The target is a DUF2384 domain-containing protein from Marinomonas, or possibly one domain of it: MNDKSTKENASNLPADKIIATVVLWLDEQCPHERWDLSDEQMCVLLGGITVSTWNQWKETARINDSLQVDQETIDTLAMLVSIYKMIHLSSPTGFKYDFFKKPIDHPTFNGKSAREFMLENPSLDDFPLCQDSCRLICYYK

The starting binder is a nanobody (VHH) of 115 residues: QVQLQESGGGLVQAGGSLRLSCAASGSISNINFMTWYRQAPGKQREWVATMFGGGVIFYASSVEGRFTLSRDNAKNTVYLQMNSLKPEDTAVYYCNLYYRGVNYWGQGTQVTVSS

Folding the sequences together gives this model.
């Protein structure tokens, strides 16, 4: 008897399924009452991909329950999820989406929200600064 | 190169608890995609739990509510807290890091739950 099931579990990686889940979950955060991000704005955050690519990812994720992307995309998805969780866990009940959109009186943001800052600075070099600043502001508010 | 080292396995009675650790070292910038698998003798390797980023954790239905993932970023270490252990949780537990298109595996740690 073979250990193909172990390799099949590893080769049928939850990684691809988790990426699909994260992509669909990010799409669910776009509505106006949540993060308020158009498809074009999400594409900016995702490293400047095209709306066509974003739609293909969503369709592939829905149909296949699996999605393969490059490592830079994986790192960007992980950072976006981490920022959401930081804000969600640190926000008072009923204000979790407001914090992403709320103007911040801090030198890093200069009166902009985390949403505005990330849209204006859409890179893996700048997202950690946003996360760290949000953590401090959310934690000690 | 990336190295993973599991620890924390052992023998415990049913209903008991164990905490597994997976420490990552080497040339990596993050541990954003770490997974625990387990394999019992004569069985297929089974997915247990995955931590994606700092914020999203997925559990297999067989362990949800009993197992908890956490991490210490300063130590590049992921923990699997296993509570309410059952004899069917007996297995070698493996950690995996998915990084730059490559799956890195530890050598595994034995967990034995006696009835």
């Amino acid at each position: 008897m073979n250990d193909k099931s172990t390799k099949e579990n590893a080769s049928n990686l939850p990684a691809d399924k988790i990426i699909a889940t994260v992509v669909l979950w990010l799409d669910e955060q776009c509505p106006h009452e949540r993060w308020d991000l158009s498809d074009e704005q999400m594409c900016v955050l995702l490293g400047g991909i095209t709306v066509s690519t974003w739609n293909q990812w969503k369709e592939t994720a829905r149909i296949n329950d699996s999605l393969q992307v490059d490592q830079e995309t994986i790192d960007t998805l992980a950072m976006l999820v981490s920022i959401y969780k930081m804000i969600h866990l640190s926000s008072p009940t009923g204000f979790k989406y407001d914090f992403f959109k709320k103007p911040i009186d801090h030198p890093t943001f200069n009166g902009k929200s985390a949403r505005e800052f990330m849209l204006e600075n859409p890179s893996l070099d700048d997202f950690p600064l946003c996360q760290d600043s949000c953590r401090l502001i959310c934690y000690y508010k | 190169q990336v190295q993973l080292q599991e620890s924390g396995g052992g023998l415990v009675q049913a209903g008991g608890s164990l905490r597994l650790s997976c420490a990552a070292s080497g040339s990596i910038s993050n541990i954003n995609f770490m997974t625990w698998y387990r394999q019992a003798p004569g069985k297929q390797r089974e997915w247990v739990a995955t931590m994606f980023g700092g914020g999203v954790i997925f559990y297999a239905s067989s362990v949800e509510g009993r197992f908890t993932l956490s991490r210490d970023n300063a130590k590049n270490t992921v923990y699997l807290q296993m509570n309410s252990l059952k004899p069917e949780d007996t297995a070698v537990y493996y950690c995996n890091l998915y990084y730059r298109g490559v799956n890195y595996w530890g050598q595994g740690t034995q967990v034995t739950v006696s009835s």

Residues are numbered sequentially along each chain, without an antibody numbering scheme. The site combines a hydrophobic helical surface of the target (I18, I19, V22, I74, L77, A78 and V81) with its polar neighbours Q71, D75, S82 and K85. Binder F33 in CDR1, F52 in CDR2 and Y98 in CDR3 rest on the hydrophobic part, while the framework reaches the target's N-terminal stretch. All structures and binding effects described here, however plausible, are computed and have not been measured.

Each variant is built on, and compared with, the working design, meaning the best one so far. Mutations always refer to the binder.

## Variant 1: V56F

V56F, in CDR2, is predicted to stabilize the complex. Valine reaches only target V81, whereas phenylalanine, in a shifted pose, also meets V22 and W25. The larger ring probably covers hydrophobic surface that valine leaves exposed. This variant becomes the working design.

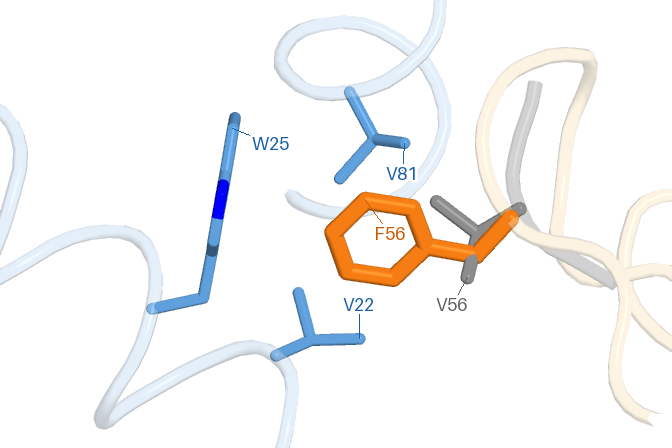
V56F beside target V22, W25 and V81, with the old side chain in gray, the new one in orange and target residues in blue. These views use one predicted model apiece and draw its polar contacts as dashes; some don't hold up in repeat predictions, and the text doesn't count them.

## Variant 2: N32Y

The CDR1 mutation N32Y gives a poorer predicted binder. Tyrosine keeps the contact with target A78 and adds M79, but gives up asparagine's hydrogen bond to D75. As the pose moves, binder N30 and G54 also lose their bonds to target D75 and S82. The extra packing apparently fails to repay these polar losses.

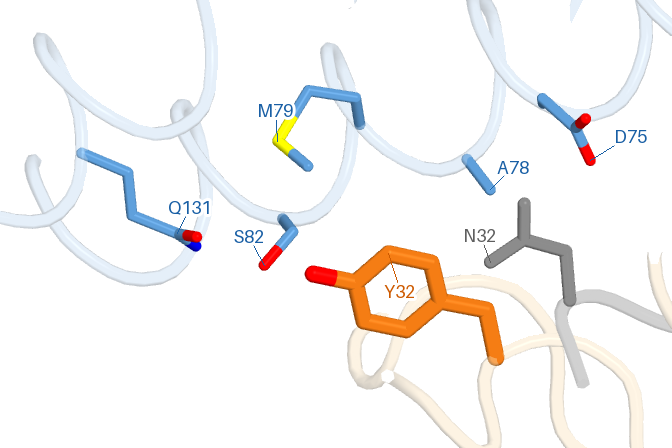
N32Y with target D75, A78, M79, S82 and Q131.

## Variant 3: F33Y, F52L, F58P

Together, F33Y in CDR1 and F52L and F58P in CDR2 are predicted to be very harmful, and no reliable pose emerges. All three phenylalanines touch target I18 in the working design, and F52 also spans V22, I74, L77 and A78. Adding a hydroxyl to one ring and removing two others plausibly disrupts this hydrophobic core, though the individual effects cannot be separated.

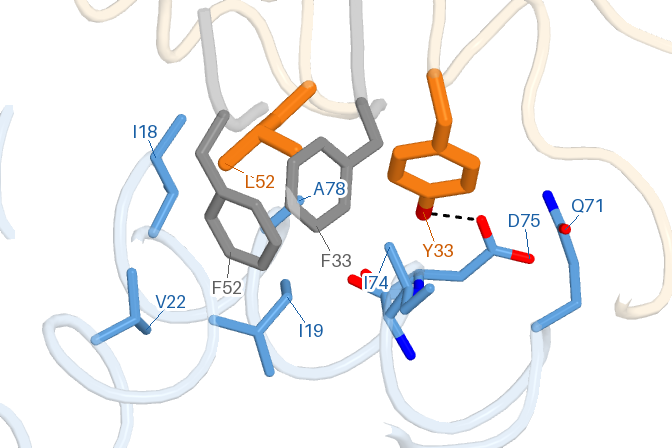
F52L and F33Y among target I18, I19, V22, Q71, I74, D75 and A78.

## Variant 4: F56P

F56P is predicted to destabilize the complex. Proline retains target V81 but loses V22 and W25, leaving the same reach as the original valine. This supports the inference that position 56 needs a side chain large enough to span the patch.

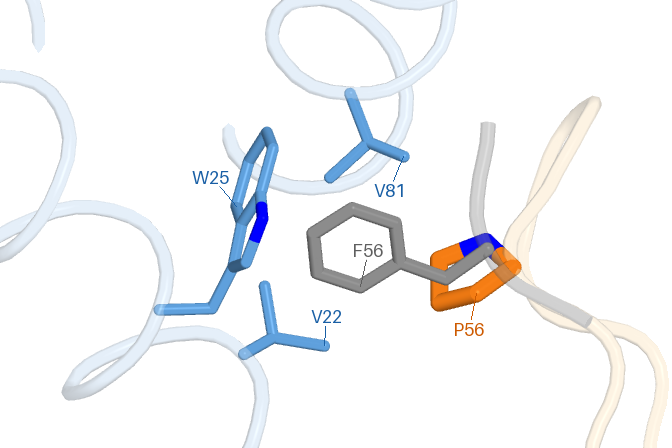
F56P next to target V22, W25 and V81.

## Variant 5: R100K

In CDR3, R100K is predicted to be harmless, with no clear gain. Although the pose shifts, lysine lies against target Q71 and keeps the backbone hydrogen bond to it, as arginine does. The two long, positive side chains seem interchangeable here, and the working design retains arginine.

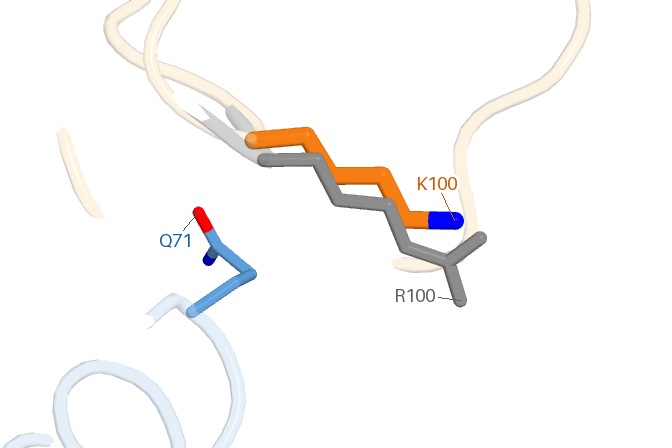
R100K alongside target Q71.

## Variant 6: R100I

R100I yields a much poorer predicted binder, which cannot be placed on the target with confidence. Arginine's hydrogen bond to target Q71 uses the backbone, so that contact alone does not explain the result. Since lysine is tolerated, a branched, nonpolar residue may suit this polar edge or the loop's shape less well than a flexible, charged one.

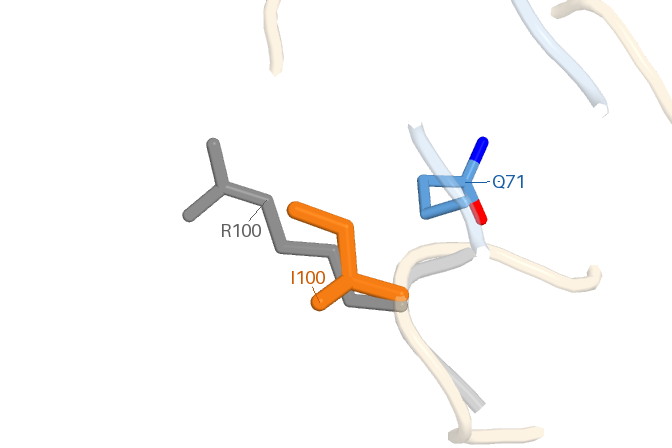
R100I near target Q71, with the variant laid onto the earlier design's pose.

## Variant 7: G55K, F56S, Y98F

Combining G55K and F56S in CDR2 with Y98F in CDR3 is predicted to destabilize the complex severely, leaving its pose uncertain. Serine removes the ring that covers target V22, W25 and V81, and lysine brings a positive charge near target K85. Either could be costly, as could the loss of the hydroxyl from Y98, which sits against target I74.

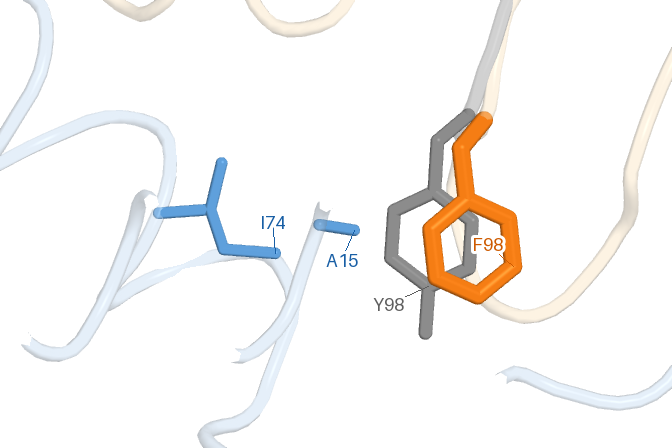
Y98F with target A15 and I74, the variant being superposed on the earlier design's pose.

## Variant 8: N32Y, N103D

Pairing N32Y with the CDR3 mutation N103D is predicted to be harmful. N32 bonds to target D75, and N103 touches L13 and bonds to the backbone of E8, but neither replacement holds a steady contact. Binder N30 and G54 again lose their hydrogen bonds. Because N32Y is unfavorable by itself, the effect of N103D remains unclear.

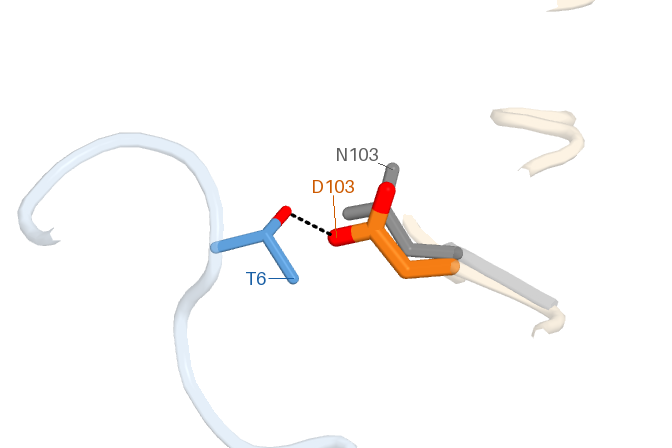
N103D near target T6, with the old binder laid onto the new pose.

## Variant 9: G53N, G54Q, F56Y

With G53N, G54Q and F56Y, all in CDR2, the nanobody is a far poorer predicted binder and has no dependable pose. G53 grazes target A78 and S82, and the backbone of G54 bonds to S82 and K85. Side chains could crowd this close approach or alter the turn, while tyrosine adds a polar group at the hydrophobic patch around target W25. None of these explanations is tested separately.

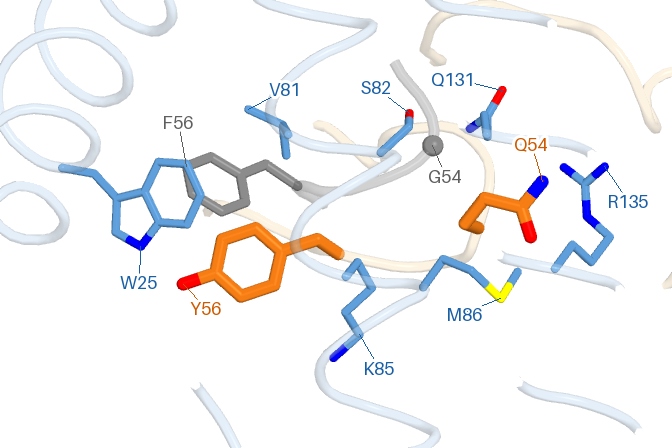
F56Y and G54Q with target W25, V81, S82, K85, M86, Q131 and R135.

## Variant 10: N32Y, R100K

N32Y and R100K together are predicted to destabilize the complex. Tyrosine again trades target D75 for M79, and binder N30 loses its own bond to D75. K100 only brushes target Q71, whose hydrogen bond passes to the backbone of binder G101. The single mutations point to N32Y as the likelier cause.

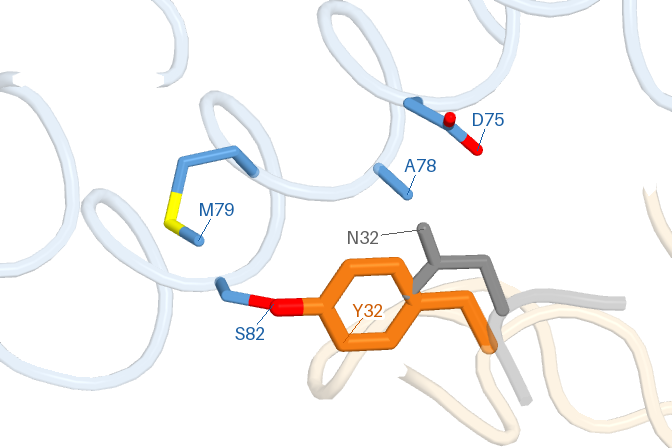
N32Y beside target D75, A78, M79 and S82.

## Variant 11: F33S, G54S, R100G

The combination of F33S, G54S and R100G is predicted to be highly harmful, and the model finds no convincing pose. It strips away the ring that meets target A15, I18 and I19, removes the side chain lying along Q71, and replaces the glycine bonded to S82 and K85. With all three CDRs altered, the loss cannot be assigned to one position.

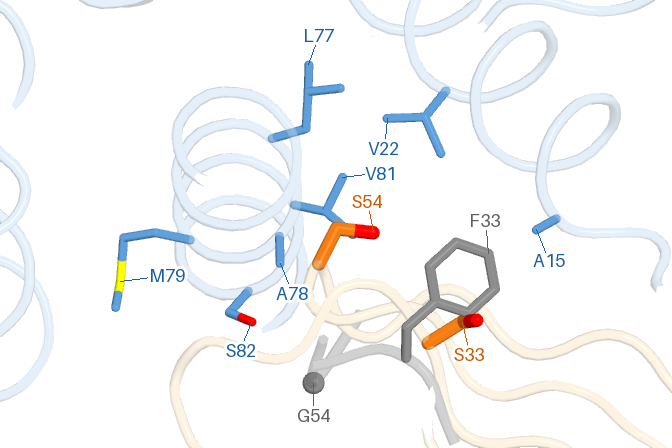
F33S and G54S, laid onto the earlier design's pose, with target A15, V22, L77, A78, M79, V81 and S82.

## Variant 12: G55F, R100K

G55F with R100K produces a better predicted binder. Where glycine hardly meets the target, phenylalanine nestles against W25, V81, Y84 and K85, extending the aromatic cover beside binder F56. K100 has only glancing contact with target Q71 and D75, and in the shifted pose binder N30 and N32 both lose their bonds to D75. As R100K alone is neutral, the new ring probably supplies the gain. Both mutations enter the working design.

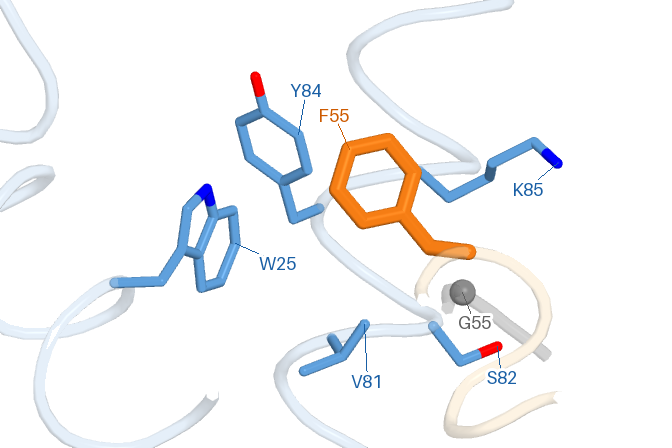
G55F against target W25, V81, S82, Y84 and K85.

## Variant 13: G54D

G54D is predicted to be harmful. Aspartate preserves the backbone bond to target K85 and adds a hydrogen bond to S82, and binder N30 and N32 regain D75, while framework W47 loses target L13. These mostly favorable changes do not explain the outcome. The turn may need glycine's flexibility, which would fit the other variants that replace G54.

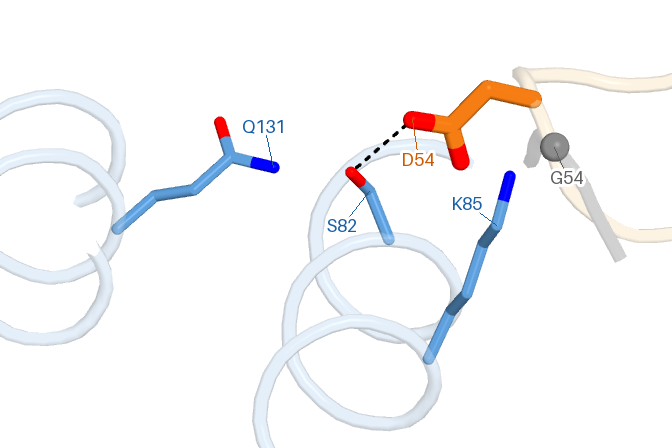
G54D with target S82, K85 and Q131.

## Variant 14: N32Y

On the current working design, N32Y alone makes a poorer predicted binder. Asparagine now bonds to target S82, and tyrosine replaces that bond with packing against S82 and M79 while keeping A78. Binder Y98 gains a hydrogen bond to target Q71, but this apparently does not compensate for the one lost.

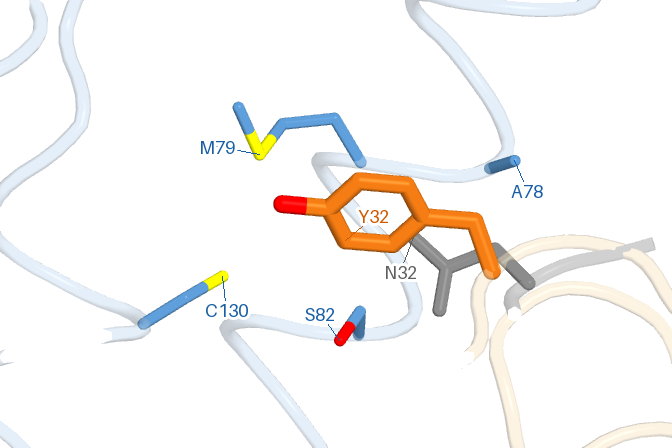
N32Y among target A78, M79, S82 and C130.

## Variant 15: Y98L

Y98L is predicted to destabilize the complex. Leucine keeps tyrosine's contact with target I74 and adds Q71, so the contacts offer no clear reason. A purely aliphatic side chain may be a poor match for a position bordering the target's polar Q71 and acidic D75.

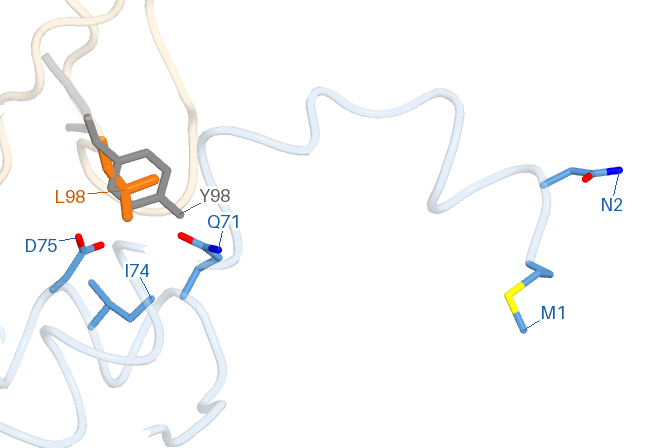
Y98L with target M1, N2, Q71, I74 and D75.

## Variant 16: N32Y, Y98R, N103D

Made together, N32Y, Y98R and N103D are predicted to be helpful. Arginine leaves target I74, lies along Q71 and forms a salt bridge with D75. Y32 meets target A78, M79 and S82, and binder N30 takes over the hydrogen bond to S82 as the pose shifts. Position 103 has no stable contact before or after.

N32Y is unfavorable alone and, on an earlier design, with N103D. The salt bridge is therefore the likeliest source of the gain, although Y98R is never tested by itself. All three mutations are carried forward.

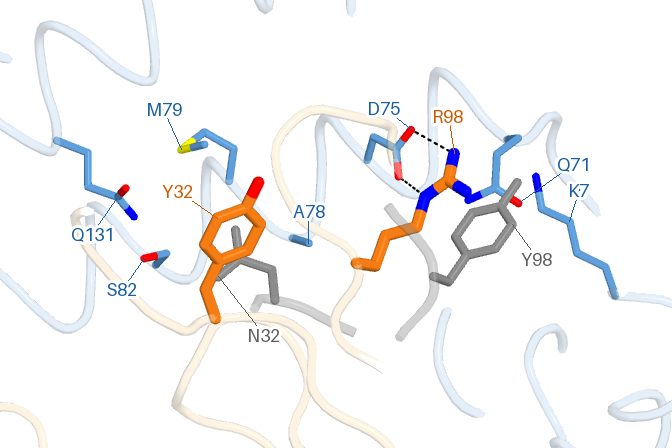
N32Y and Y98R with target K7, Q71, D75, A78, M79, S82 and Q131.

## Variant 17: G53A, F55G, K100R

G53A, F55G and K100R are jointly predicted to destabilize the complex greatly. Removing the ring at 55 forfeits target W25, V81 and Y84, leaving only a faint touch on K85. A53 meets target A78 but lacks glycine's backbone-to-backbone bond with S82, and R100 loses the contact that lysine now makes with target P128. Binder N30 and Y32 also leave S82, although Y32 gains a bond to D75. The two CDR2 changes are the likelier causes, given that arginine and lysine are equivalent in variant 5.

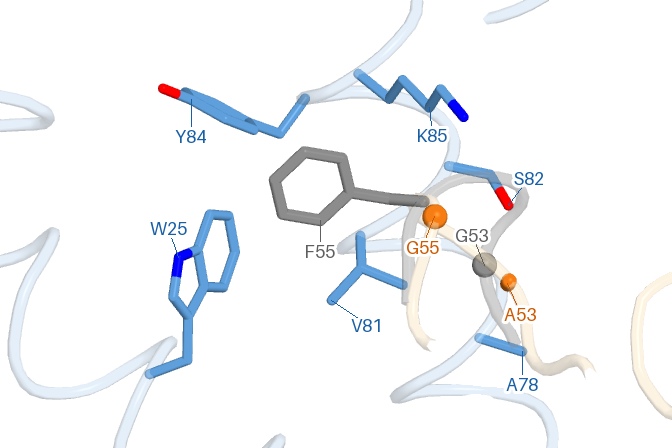
G53A and F55G beside target W25, A78, V81, S82, Y84 and K85.

## Variant 18: F52V, F55Q, F58M

The CDR2 mutations F52V, F55Q and F58M give a far poorer predicted binder, without a trustworthy pose. They remove the central ring between target I18 and A78, the ring beside W25 and Y84, and the ring on I18 and T21. Smaller, more polar or more flexible side chains probably cannot cover the same surface, though their separate costs are unknown.

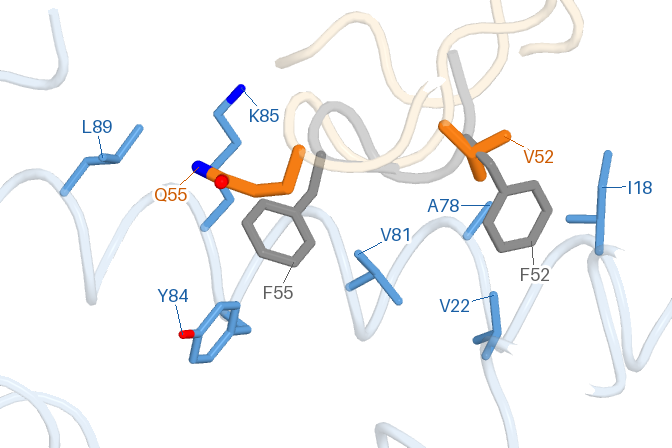
F52V and F55Q, superposed on the earlier design's pose, with target I18, V22, A78, V81, Y84, K85 and L89.

## The final design and its site

The best design overall is variant 16: QVQLQESGGGLVQAGGSLRLSCAASGSISNIYFMTWYRQAPGKQREWVATMFGGFFIFYASSVEGRFTLSRDNAKNTVYLQMNSLKPEDTAVYYCNLRYKGVDYWGQGTQVTVSS

It carries N32Y, G55F, V56F, Y98R, R100K and N103D. It is a far better predicted binder than the starting nanobody, and its interface is modelled with confidence.

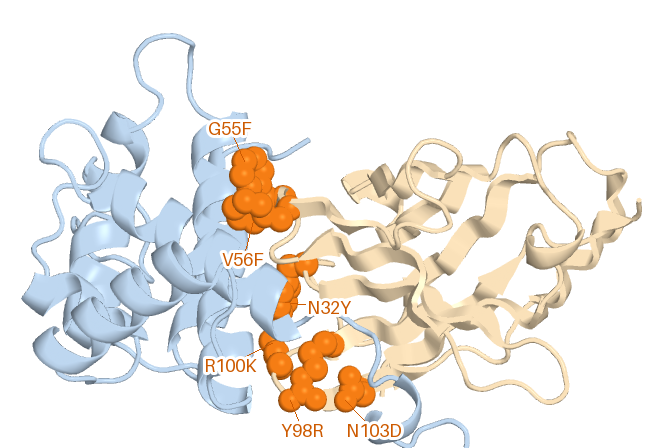
The whole final complex, with the target in pale blue, the binder in pale orange and side chains that differ from the start as orange spheres.

Above all, the predictions favor broad aromatic coverage of the target's hydrophobic helices. Binder F52 sits at the centre, against target I18, I19, V22, I74, L77 and A78, flanked by F33 and F58. Binder F55 and F56 extend the cover over target W25 and V81, with F55 reaching Y84. The evidence is most direct at 56, since the other rings are only changed in combinations. Between these rings, the predictions favor glycines at 53 and 54, whose backbones bond to target S82 and K85.

At the polar edge, they favor long, positive side chains: arginine at 98, paired with target D75, and lysine or arginine at 100. Tyrosine at 32 appears in a better design only alongside R98, with N30 bonding to target S82, and D103 has no demonstrated benefit. The changes to avoid are shrinking the interface rings, adding side chains to the glycine turn, and placing branched aliphatic residues at 98 or 100.